# Fitting a nanobody to an ArsR-family regulator

A histidine sits along one helix of our target, an ArsR-family transcription regulator from Lactobacillaceae, with two tyrosines of the starting nanobody resting against it.

Target sequence: MVSSEEALQEFRETIPIFEVLADERRQQIMIELSQHAQGMTVGELTERMHISQPAVSHQLKTLKERHFVAVEHQGTRNYYRVTFDAPLTQVEHLIHTLKADLELKPYLH

Starting nanobody: EVQLVESGGGLVQAGGSLRLSCVASGITLKGGLMAWYRQPPGNERDWVATIYYDSTSYADSVKGRFTVSRDNAKNTLYLQMNSLEPEDTATYYCWDQRNNIWGQGTLVTVSS

In silico complex, binder last:
């Protein structure tokens, strides 16, 4: 039962990652940023989206506060880029936990 | 009281090594997500490395040079930094995701 409780705790810890990414606007921002390794400004992102620049800025603030993006100051411009590797570490570990459970109980399908 | 305290920063020549420590009190680090961030002069905090259970991940700029580890018995997070470069100059912070707390930071200066 200790391993079942640990798996449940890990699942609960991972939920906020999925909640951040469940929003279509944040999904689009993450995809755009992932295609631009040097980062993008709010203005550049806004040109690719069909929402206002203040709305893009608010979504970037949420992503930054949740550690999905980082900002770099270059002169007078702020460049945003994805830092999804940290959340991915949690998701990857959850997947390994679930696979181990399936290997221990092969009749579960 | 819940607290994270970093130490081990200092001045080092390029190519040198440092080991940073982050000691937790009032909470356990076991099983939780811990990360190292750094704040270069004139910029915002940027991600360096993450540890979660036995899983680790690293920013591309430090991959192969830095190693994050955790000693649960000492409730301490470590960052071993090798082959240091001037661009590694920053204040280094540890972060505990579960409680959303940061340490006070430890300054690392890498001279050329």
């Amino acid at each position: 039962m200790v391993s079942s409780e640990e798996a449940l705790q890990e699942f609960r810890e991972t939920i906020p990652i999925f909640e951040v990414l469940a929003d279509e606007r944040r999904q689009q921002i993450m995809i755009e940023l992932s295609q631009h390794a040097q980062g993008m400004t709010v203005g550049e992102l806004t040109e690719r989206m069909h929402i206002s620049q203040p709305a893009v800025s608010h979504q970037l603030k949420t992503l930054k506060e949740r550690h999905f993006v980082a900002v770099e100051h270059q002169g007078t411009r702020n460049y945003y880029r994805v830092t999804f590797d940290a959340p991915l570490t949690q998701v990857e570990h959850l997947i390994h936990t679930l696979k181990a459970d399936l290997e221990l109980k092969p009749y579960l399908h | 009281e819940v607290q994270l305290v970093e130490s081990g920063g200092g001045l080092v020549q390029a190519g040198g090594s440092l080991r940073l420590s982050c000691v937790a009190s009032g909470i356990t680090l076991k099983g939780g997500l811990m990360a190292w961030y750094r704040q270069p002069p004139g910029n915002e905090r940027d991600w360096v490395a993450t540890i979660y259970y036995d899983s680790t991940s690293y920013a591309d700029s430090v991959k192969g040079r830095f190693t994050v580890s955790r000693d649960n018995a000492k409730n301490t997070l470590y960052l071993q930094m090798n082959s240091l470069e001037p661009e590694d100059t920053a204040t280094y912070y540890c972060w505990d995701q579960r409680n959303n707390i940061w340490g006070q930071g430890t300054l690392v200066t890498v001279s050329s």

Numbering runs sequentially along each chain, not by an antibody scheme. That histidine is the target's His93. The nanobody's CDR loops face it and nearby helices, while the framework reaches across to the target's His67 and a strand beyond.

Every structure and outcome here is a computer prediction, with no laboratory measurement behind it. Each variant makes substitutions in the best nanobody so far, the incumbent, and is compared with it.

## 1. How does Thr50Tyr/Ser55Leu/Arg98Val fare?

Result: a large predicted loss. In the starting design, CDR2's Thr50 packs against the target's Ala86 and Thr89, Ser55 grazes Thr89 and His93, and CDR3's Arg98 forms a salt bridge with Glu13. The variant has no reliable pose. Crowding at position 50 and the missing charge are both plausible causes.

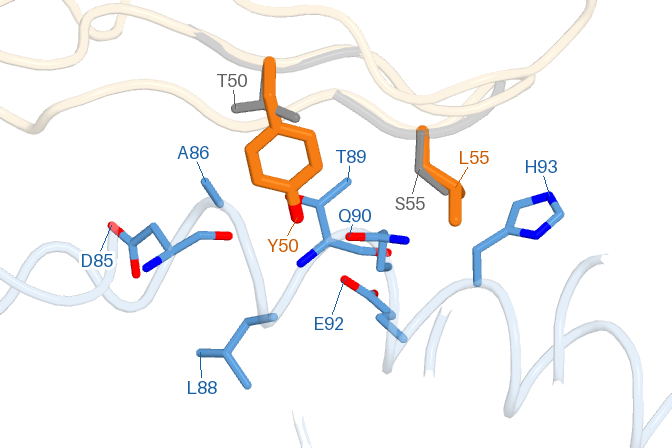
Thr50Tyr and Ser55Leu laid onto the earlier pose near the target's Ala86, Thr89 and His93, with old side chains gray, new ones orange and target residues blue. Dashes in these pictures mark polar contacts in a single prediction; the discussion ignores those that don't recur across predictions.

## 2. What does Arg98Ser do alone?

Result: a predicted loss, with no dependable placement on the target. Serine is short and neutral, so it cannot replace arginine's salt bridge to the target's Glu13. That charge pair probably helps hold CDR3 in position.

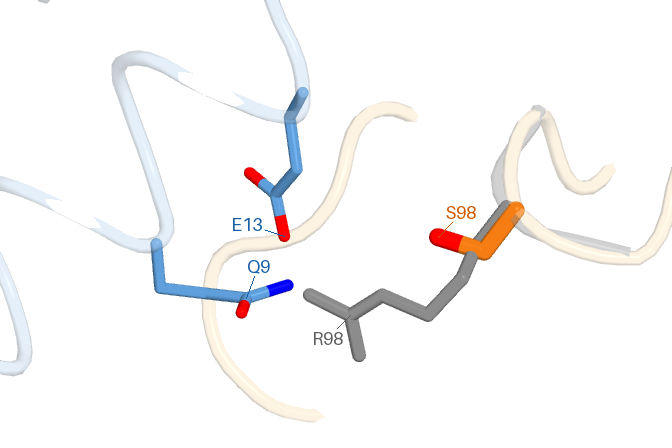
Arg98Ser beside the target's Gln9 and Glu13.

## 3. What happens with Tyr53Glu in CDR2?

Result: the variant takes a predicted loss. The binder's Tyr53 lies against the target's Glu10 and His93, and with glutamate there the binding mode becomes uncertain. A negative charge beside Glu10 may be repelled.

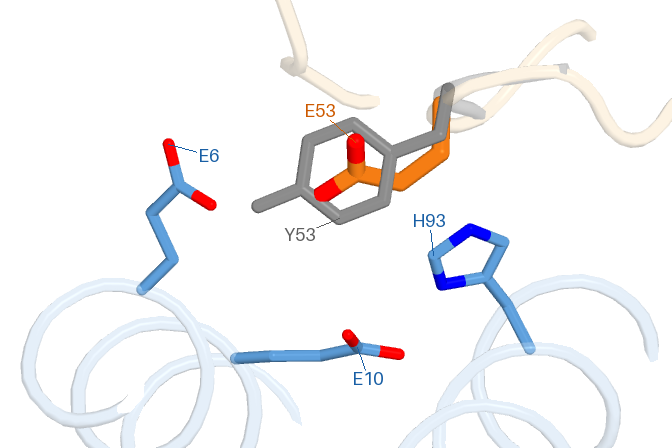
Tyr53Glu laid onto the earlier pose, with the target's Glu6, Glu10 and His93.

## 4. How does CDR1 respond to Leu33Phe?

Result: the predicted loss is large. The binder's Leu33 packs against the target's Gln90, and the phenylalanine variant finds no convincing pose. The ring is just as hydrophobic but bigger and stiffer, so it may fit poorly among its present neighbours.

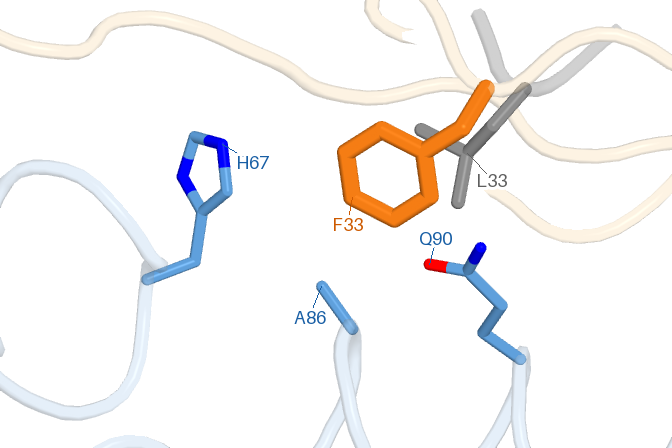
Leu33Phe with the target's His67, Ala86 and Gln90.

## 5. What comes of Asp54Leu?

Result: a predicted loss. CDR2's Asp54 only brushes the target's His93, yet the leucine variant cannot be placed with confidence. The contacts don't explain this, though aspartate often helps shape a turn.

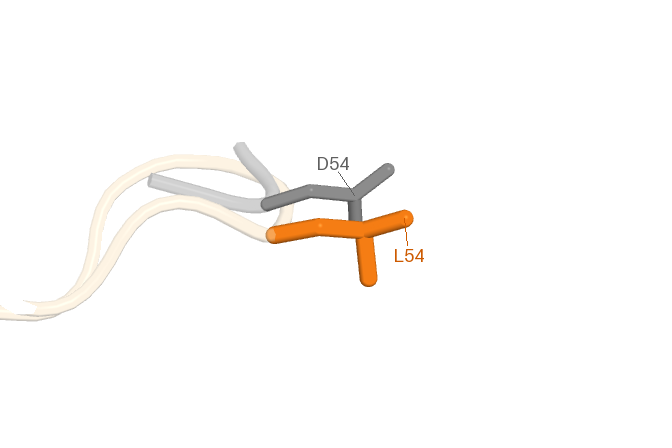
Asp54Leu, with no target residue close enough to be drawn.

## 6. Where does Tyr53Gly/Asp54Arg/Ser57Gly lead?

Result: essentially no predicted change, so the starting design stays. Within CDR2, Gly53 gives up tyrosine's packing on the target's Glu10 and His93, Gly57 drops the hydrogen bond to Thr89, and Arg54 scarcely meets His93.

Elsewhere, the binder's Tyr52 leaves the target's Glu10 but gains a backbone hydrogen bond with His93. The binder's Ser55 also settles against His93, and its Leu33 against Ala86. These new contacts may offset the missing ones.

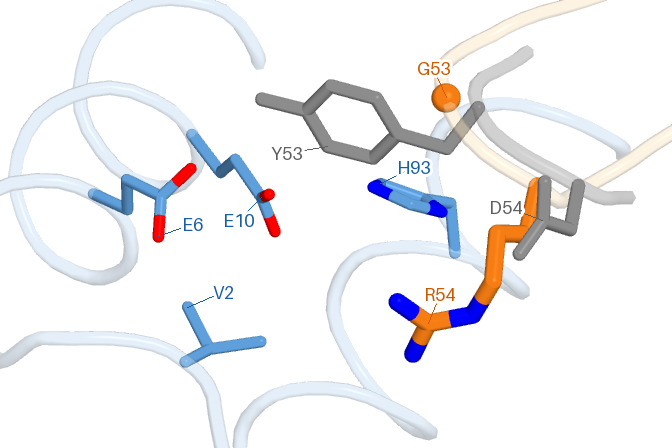
Tyr53Gly and Asp54Arg near the target's Glu6, Glu10 and His93.

## 7. What is the effect of Gly31Phe/Leu33Asn/Thr56His?

Result: a large predicted loss, and no trustworthy pose. CDR1's Gly31 has no lasting target contact in the incumbent, and CDR2's Thr56 only skims the target's Thr89. Asparagine puts a polar amide where Leu33 packed on the target's Gln90, but replacing a flexible glycine could also distort the loop.

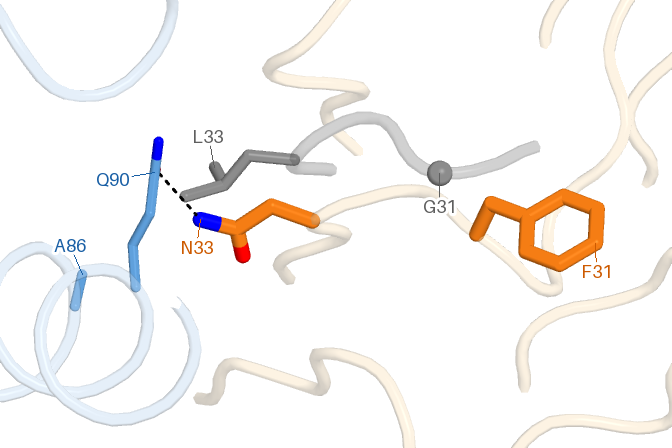
Leu33Asn and Gly31Phe with the target's Ala86 and Gln90.

## 8. What does Ser55Trp change?

Result: a predicted gain, making this the new incumbent. Where CDR2's serine hardly reached the helix, tryptophan packs against the target's Glu92, His93 and His96. Its broad ring suits both histidine rings and the carbon stem of a glutamate, which probably explains the gain.

The binder's Leu33 also picks up the target's Ala86, its Thr50 slips off Thr89, and its Tyr52 moves its hydrogen bond from Glu13 to Glu10.

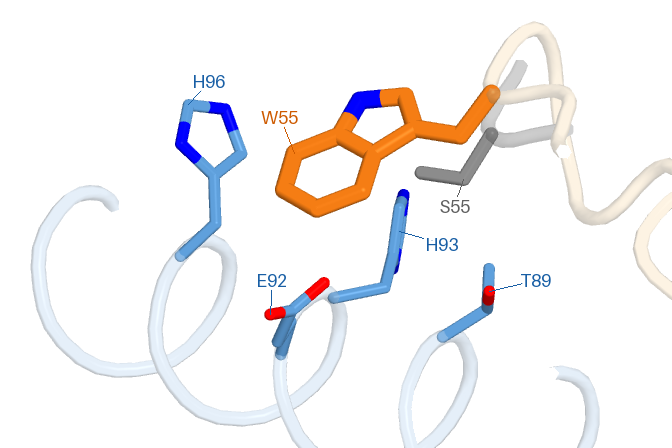
Ser55Trp with the target's Glu92, His93 and His96.

## 9. What follows from Trp95Gln in CDR3?

Result: a large predicted loss. The binder's Trp95 packs against the target's His67, as do framework residues Tyr37 and Trp102. With glutamine, the complex has no well-defined arrangement, suggesting that a flexible amide cannot replace the ring in this aromatic cluster.

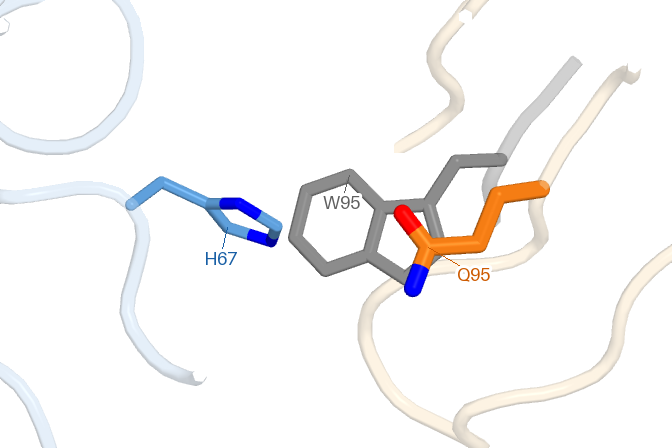
Trp95Gln beside the target's His67.

## 10. How does Leu33Phe/Tyr53Trp/Ser57Asn compare?

Result: the combination brings a predicted gain and becomes the incumbent. The binder's Phe33 packs on the target's Ala86 and Gln90, and Trp53 on His93, as their predecessors did. Asn57 keeps the hydrogen bond to Thr89, and its amide adds one to the backbone of Asp85.

The binder's Trp47 gains packing on the target's Thr83 and Ala86, its Thr50 shifts from Ala86 to Thr89, and its Tyr52 loses the bond to Glu10. No single substitution can take the credit. Leu33Phe alone was a large predicted loss in the starting design, so its effect seems to depend on its surroundings.

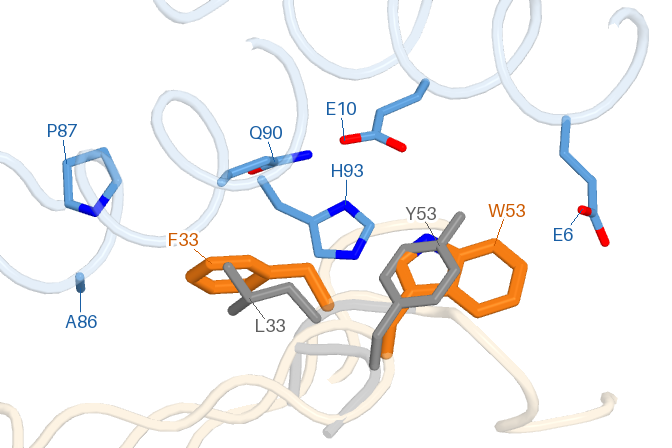
Tyr53Trp and Leu33Phe with the target's Glu10, Ala86, Gln90 and His93.

## 11. What does Thr50Ser do in CDR2?

Result: a large predicted loss. Serine lacks threonine's methyl group and makes no steady contact in place of the packing on the target's Thr89. The binder's Phe33 and Tyr52 now touch Thr89, and its Lys30 pairs with Glu6.

Farther off, framework Tyr37 stops packing on the target's His67, and Asn43 lets go of Glu72 and His73. One missing methyl may be enough to reseat the nanobody.

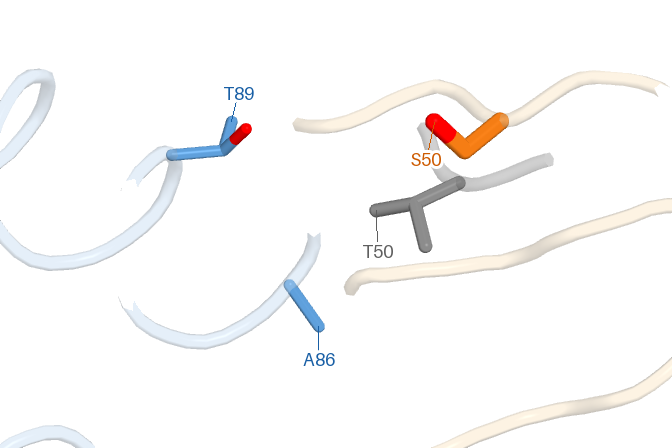
Thr50Ser with the target's Ala86 and Thr89.

## 12. What happens with Trp55Ala?

Result: this is a large predicted loss, leaving no credible pose. Alanine is too small to cover the target's Glu92, His93 and His96. Together with Ser55Trp, this points to the binder's tryptophan as an anchor.

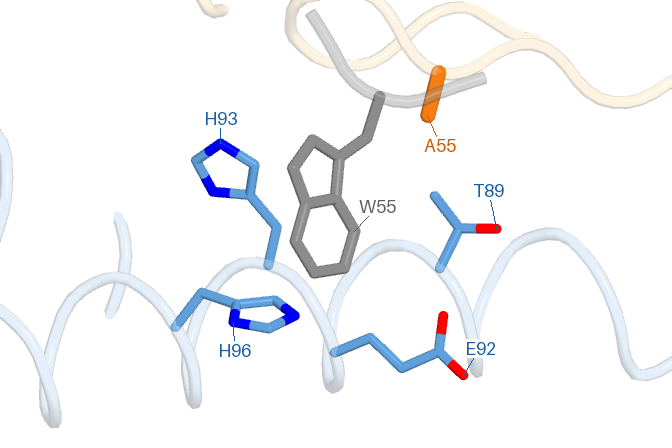
Trp55Ala with the target's Glu92, His93 and His96.

## 13. How does Tyr52Phe/Trp53Ser/Arg98Asp perform?

Result: a large predicted loss. In the incumbent, the binder's Tyr52 packs on the target's Glu10, Gln90 and His93 and again hydrogen-bonds to Glu13. Phenylalanine lacks its hydroxyl, Ser53 removes a ring from His93, and Asp98 turns the salt-bridge partner of Glu13 into a like charge. Any of these could explain why no clear pose emerges.

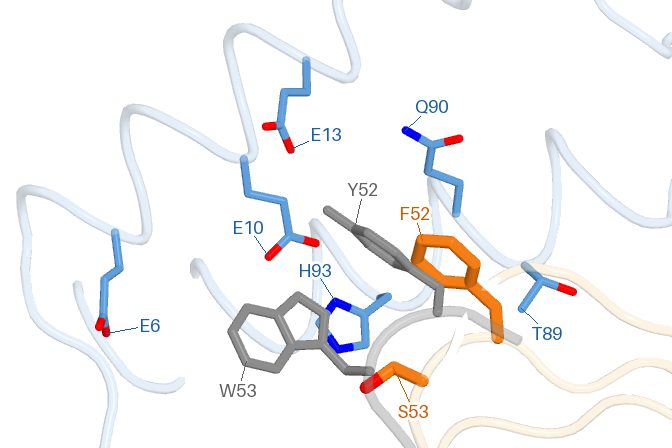
Tyr52Phe and Trp53Ser near the target's Glu10, Glu13, Gln90 and His93.

## 14. What comes of Met34Asn/Tyr52His/Tyr58Trp?

Result: a predicted gain, and all three substitutions carry forward. CDR2's His52 still packs on the target's Gln90 and His93, but hydrogen-bonds to Glu10 where tyrosine reached Glu13. A compact ring that can donate a hydrogen bond suits this acidic spot.

CDR1's position 34 has no steady target contact before or after, and CDR2's Trp58 loses tyrosine's faint touch on the target's Asp85. The binder's Asp60 no longer sits close to Asp85, perhaps easing repulsion, while its Thr50 stops packing on Thr89. Each substitution's share of the gain is unknown.

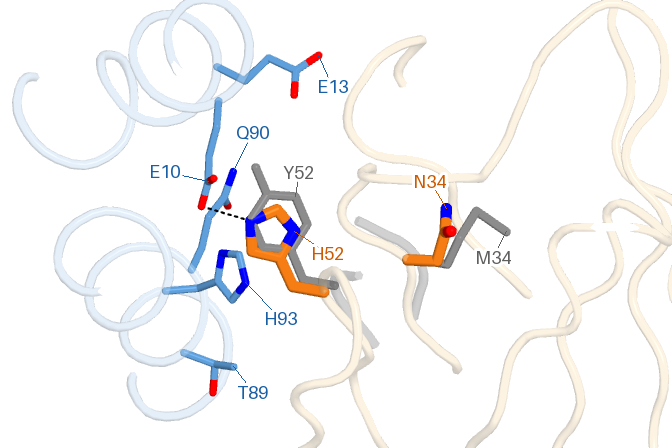
Tyr52His and Met34Asn with the target's Glu10, Glu13, Gln90 and His93.

## 15. What is the effect of Asp54Thr?

Result: the predicted loss is large, and the pose is unresolved. The binder's Asp54 still makes only glancing contact with the target's His93, so again the contacts offer no explanation. A role in loop shape is possible, although arginine was tolerated here alongside two new glycines.

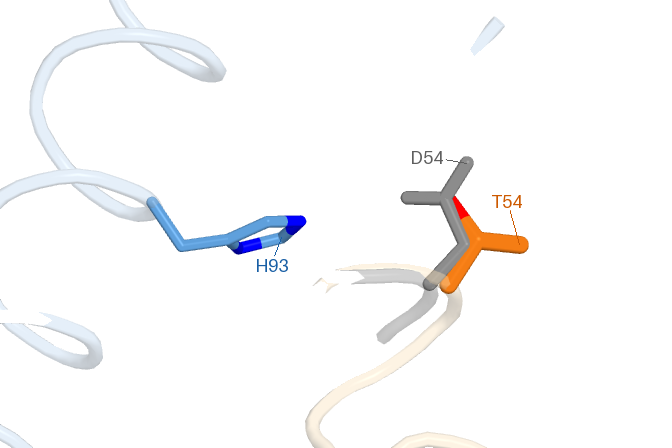
Asp54Thr near the target's His93.

## 16. Where does Phe33Trp/Asp54Arg/Arg98Leu land?

Result: a large predicted loss, without a reliable binding mode. Tryptophan may be too bulky where the binder's Phe33 meets the target's Ala86 and Gln90. Leucine cannot keep Arg98's salt bridge to the target's Glu13, and Arg54 reverses a charge at the edge of His93. Their separate effects cannot be told apart.

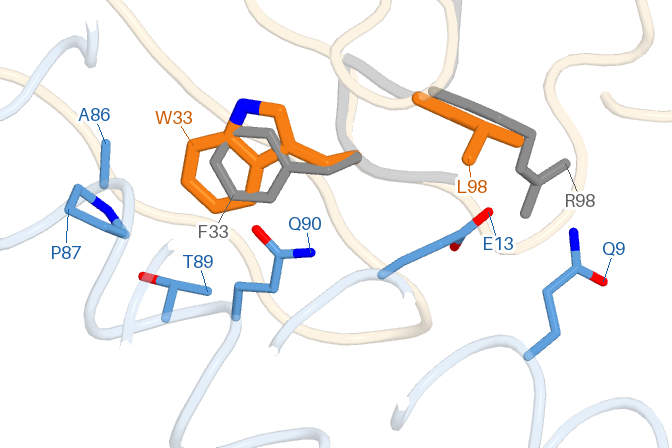
Phe33Trp and Arg98Leu laid onto the earlier pose, with the target's Glu13, Ala86 and Gln90.

## 17. How does Phe33Leu/Thr50Asn/Asn57Lys fare?

Result: a predicted loss. The binder's Leu33 keeps the packing on the target's Ala86 and Gln90. Asn50 packs on Ala86, which threonine only grazed, and hydrogen-bonds to its backbone and to Thr89. Lys57 trades a hydrogen bond to Thr89 for packing along Asp85, Leu88 and Thr89 and a salt bridge with Glu92.

However, framework Tyr37 loses its hydrogen bond to the target's His67, and Trp47 lifts off Thr83 and Ala86. The new contacts may cost more in framework fit than they return.

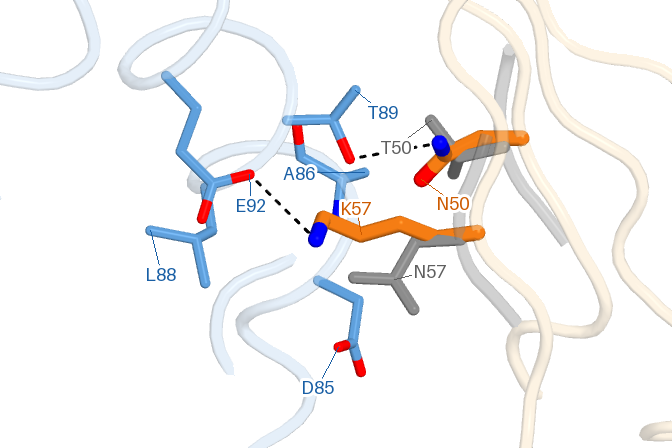
Asn57Lys and Thr50Asn with the target's Asp85, Ala86, Thr89 and Glu92.

## 18. What does Lys30Asp/Trp53Tyr/Asn57Asp do?

Result: a large predicted loss, with no firm pose. In the incumbent, CDR1's Lys30 lies just within reach of the target's Glu6, Trp53 spans Val2, Glu6 and His93, and Asn57 hydrogen-bonds to Thr89. Tyrosine offers a smaller ring, and both aspartates bring negative charge toward an acidic surface. Repulsion is a reasonable but unproven explanation.

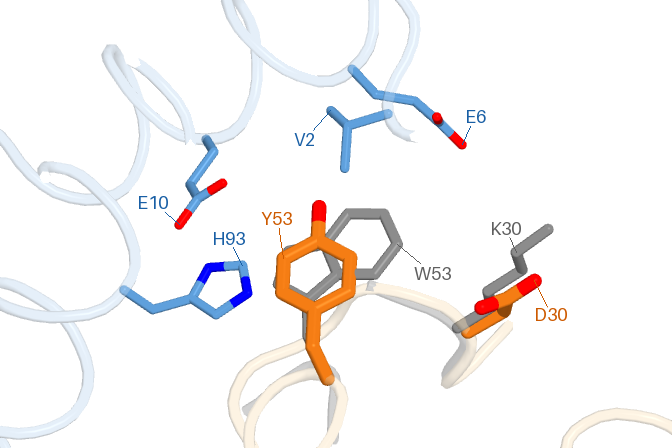
Trp53Tyr and Lys30Asp laid onto the earlier pose, near the target's Val2, Glu6, Glu10 and His93.

## What this target wants

The best design overall is variant 14, which carries Leu33Phe/Met34Asn/Tyr52His/Tyr53Trp/Ser55Trp/Ser57Asn/Tyr58Trp. It shows a large predicted gain over the start, and its interface is modelled with confidence.

Final nanobody: EVQLVESGGGLVQAGGSLRLSCVASGITLKGGFNAWYRQPPGNERDWVATIHWDWTNWADSVKGRFTVSRDNAKNTLYLQMNSLEPEDTATYYCWDQRNNIWGQGTLVTVSS

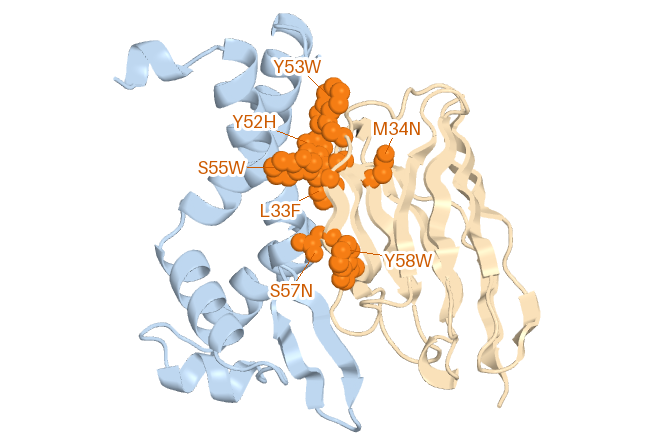
The whole final complex, with the target pale blue, the binder pale orange and side chains that differ from the start as orange spheres.

The predictions favor rings around the target's histidines. The best-supported are the binder's Trp55, across Glu92, His93 and His96, and its Trp95, which meets His67 alongside Tyr37 and Trp102. The binder's His52 and Trp53 complete the cover of His93, and its Phe33 packs on Ala86 and Gln90, though these three arrived only in combinations.

They also favor positive charge or hydrogen-bond donors facing the polar patches: the binder's Arg98 at the target's Glu13, His52 at Glu10, Asn57 at Thr89 and Gln97 at Gln90. The framework contributes too, though it was never substituted. Its Glu44 and Asp46 pair with the target's Lys64 and Arg81, its Asn43 holds Glu72 and His73, and its Trp47 covers Thr83, Asp85 and Ala86.

The predictions argue against shrinking the binder's Trp55 or Trp95, removing Arg98's charge, or adding acidic side chains near the target's Glu6, Glu10 and Glu13. They favor keeping the binder's Thr50 and Asp54 despite their light contact, and judging any new interaction by what it displaces elsewhere.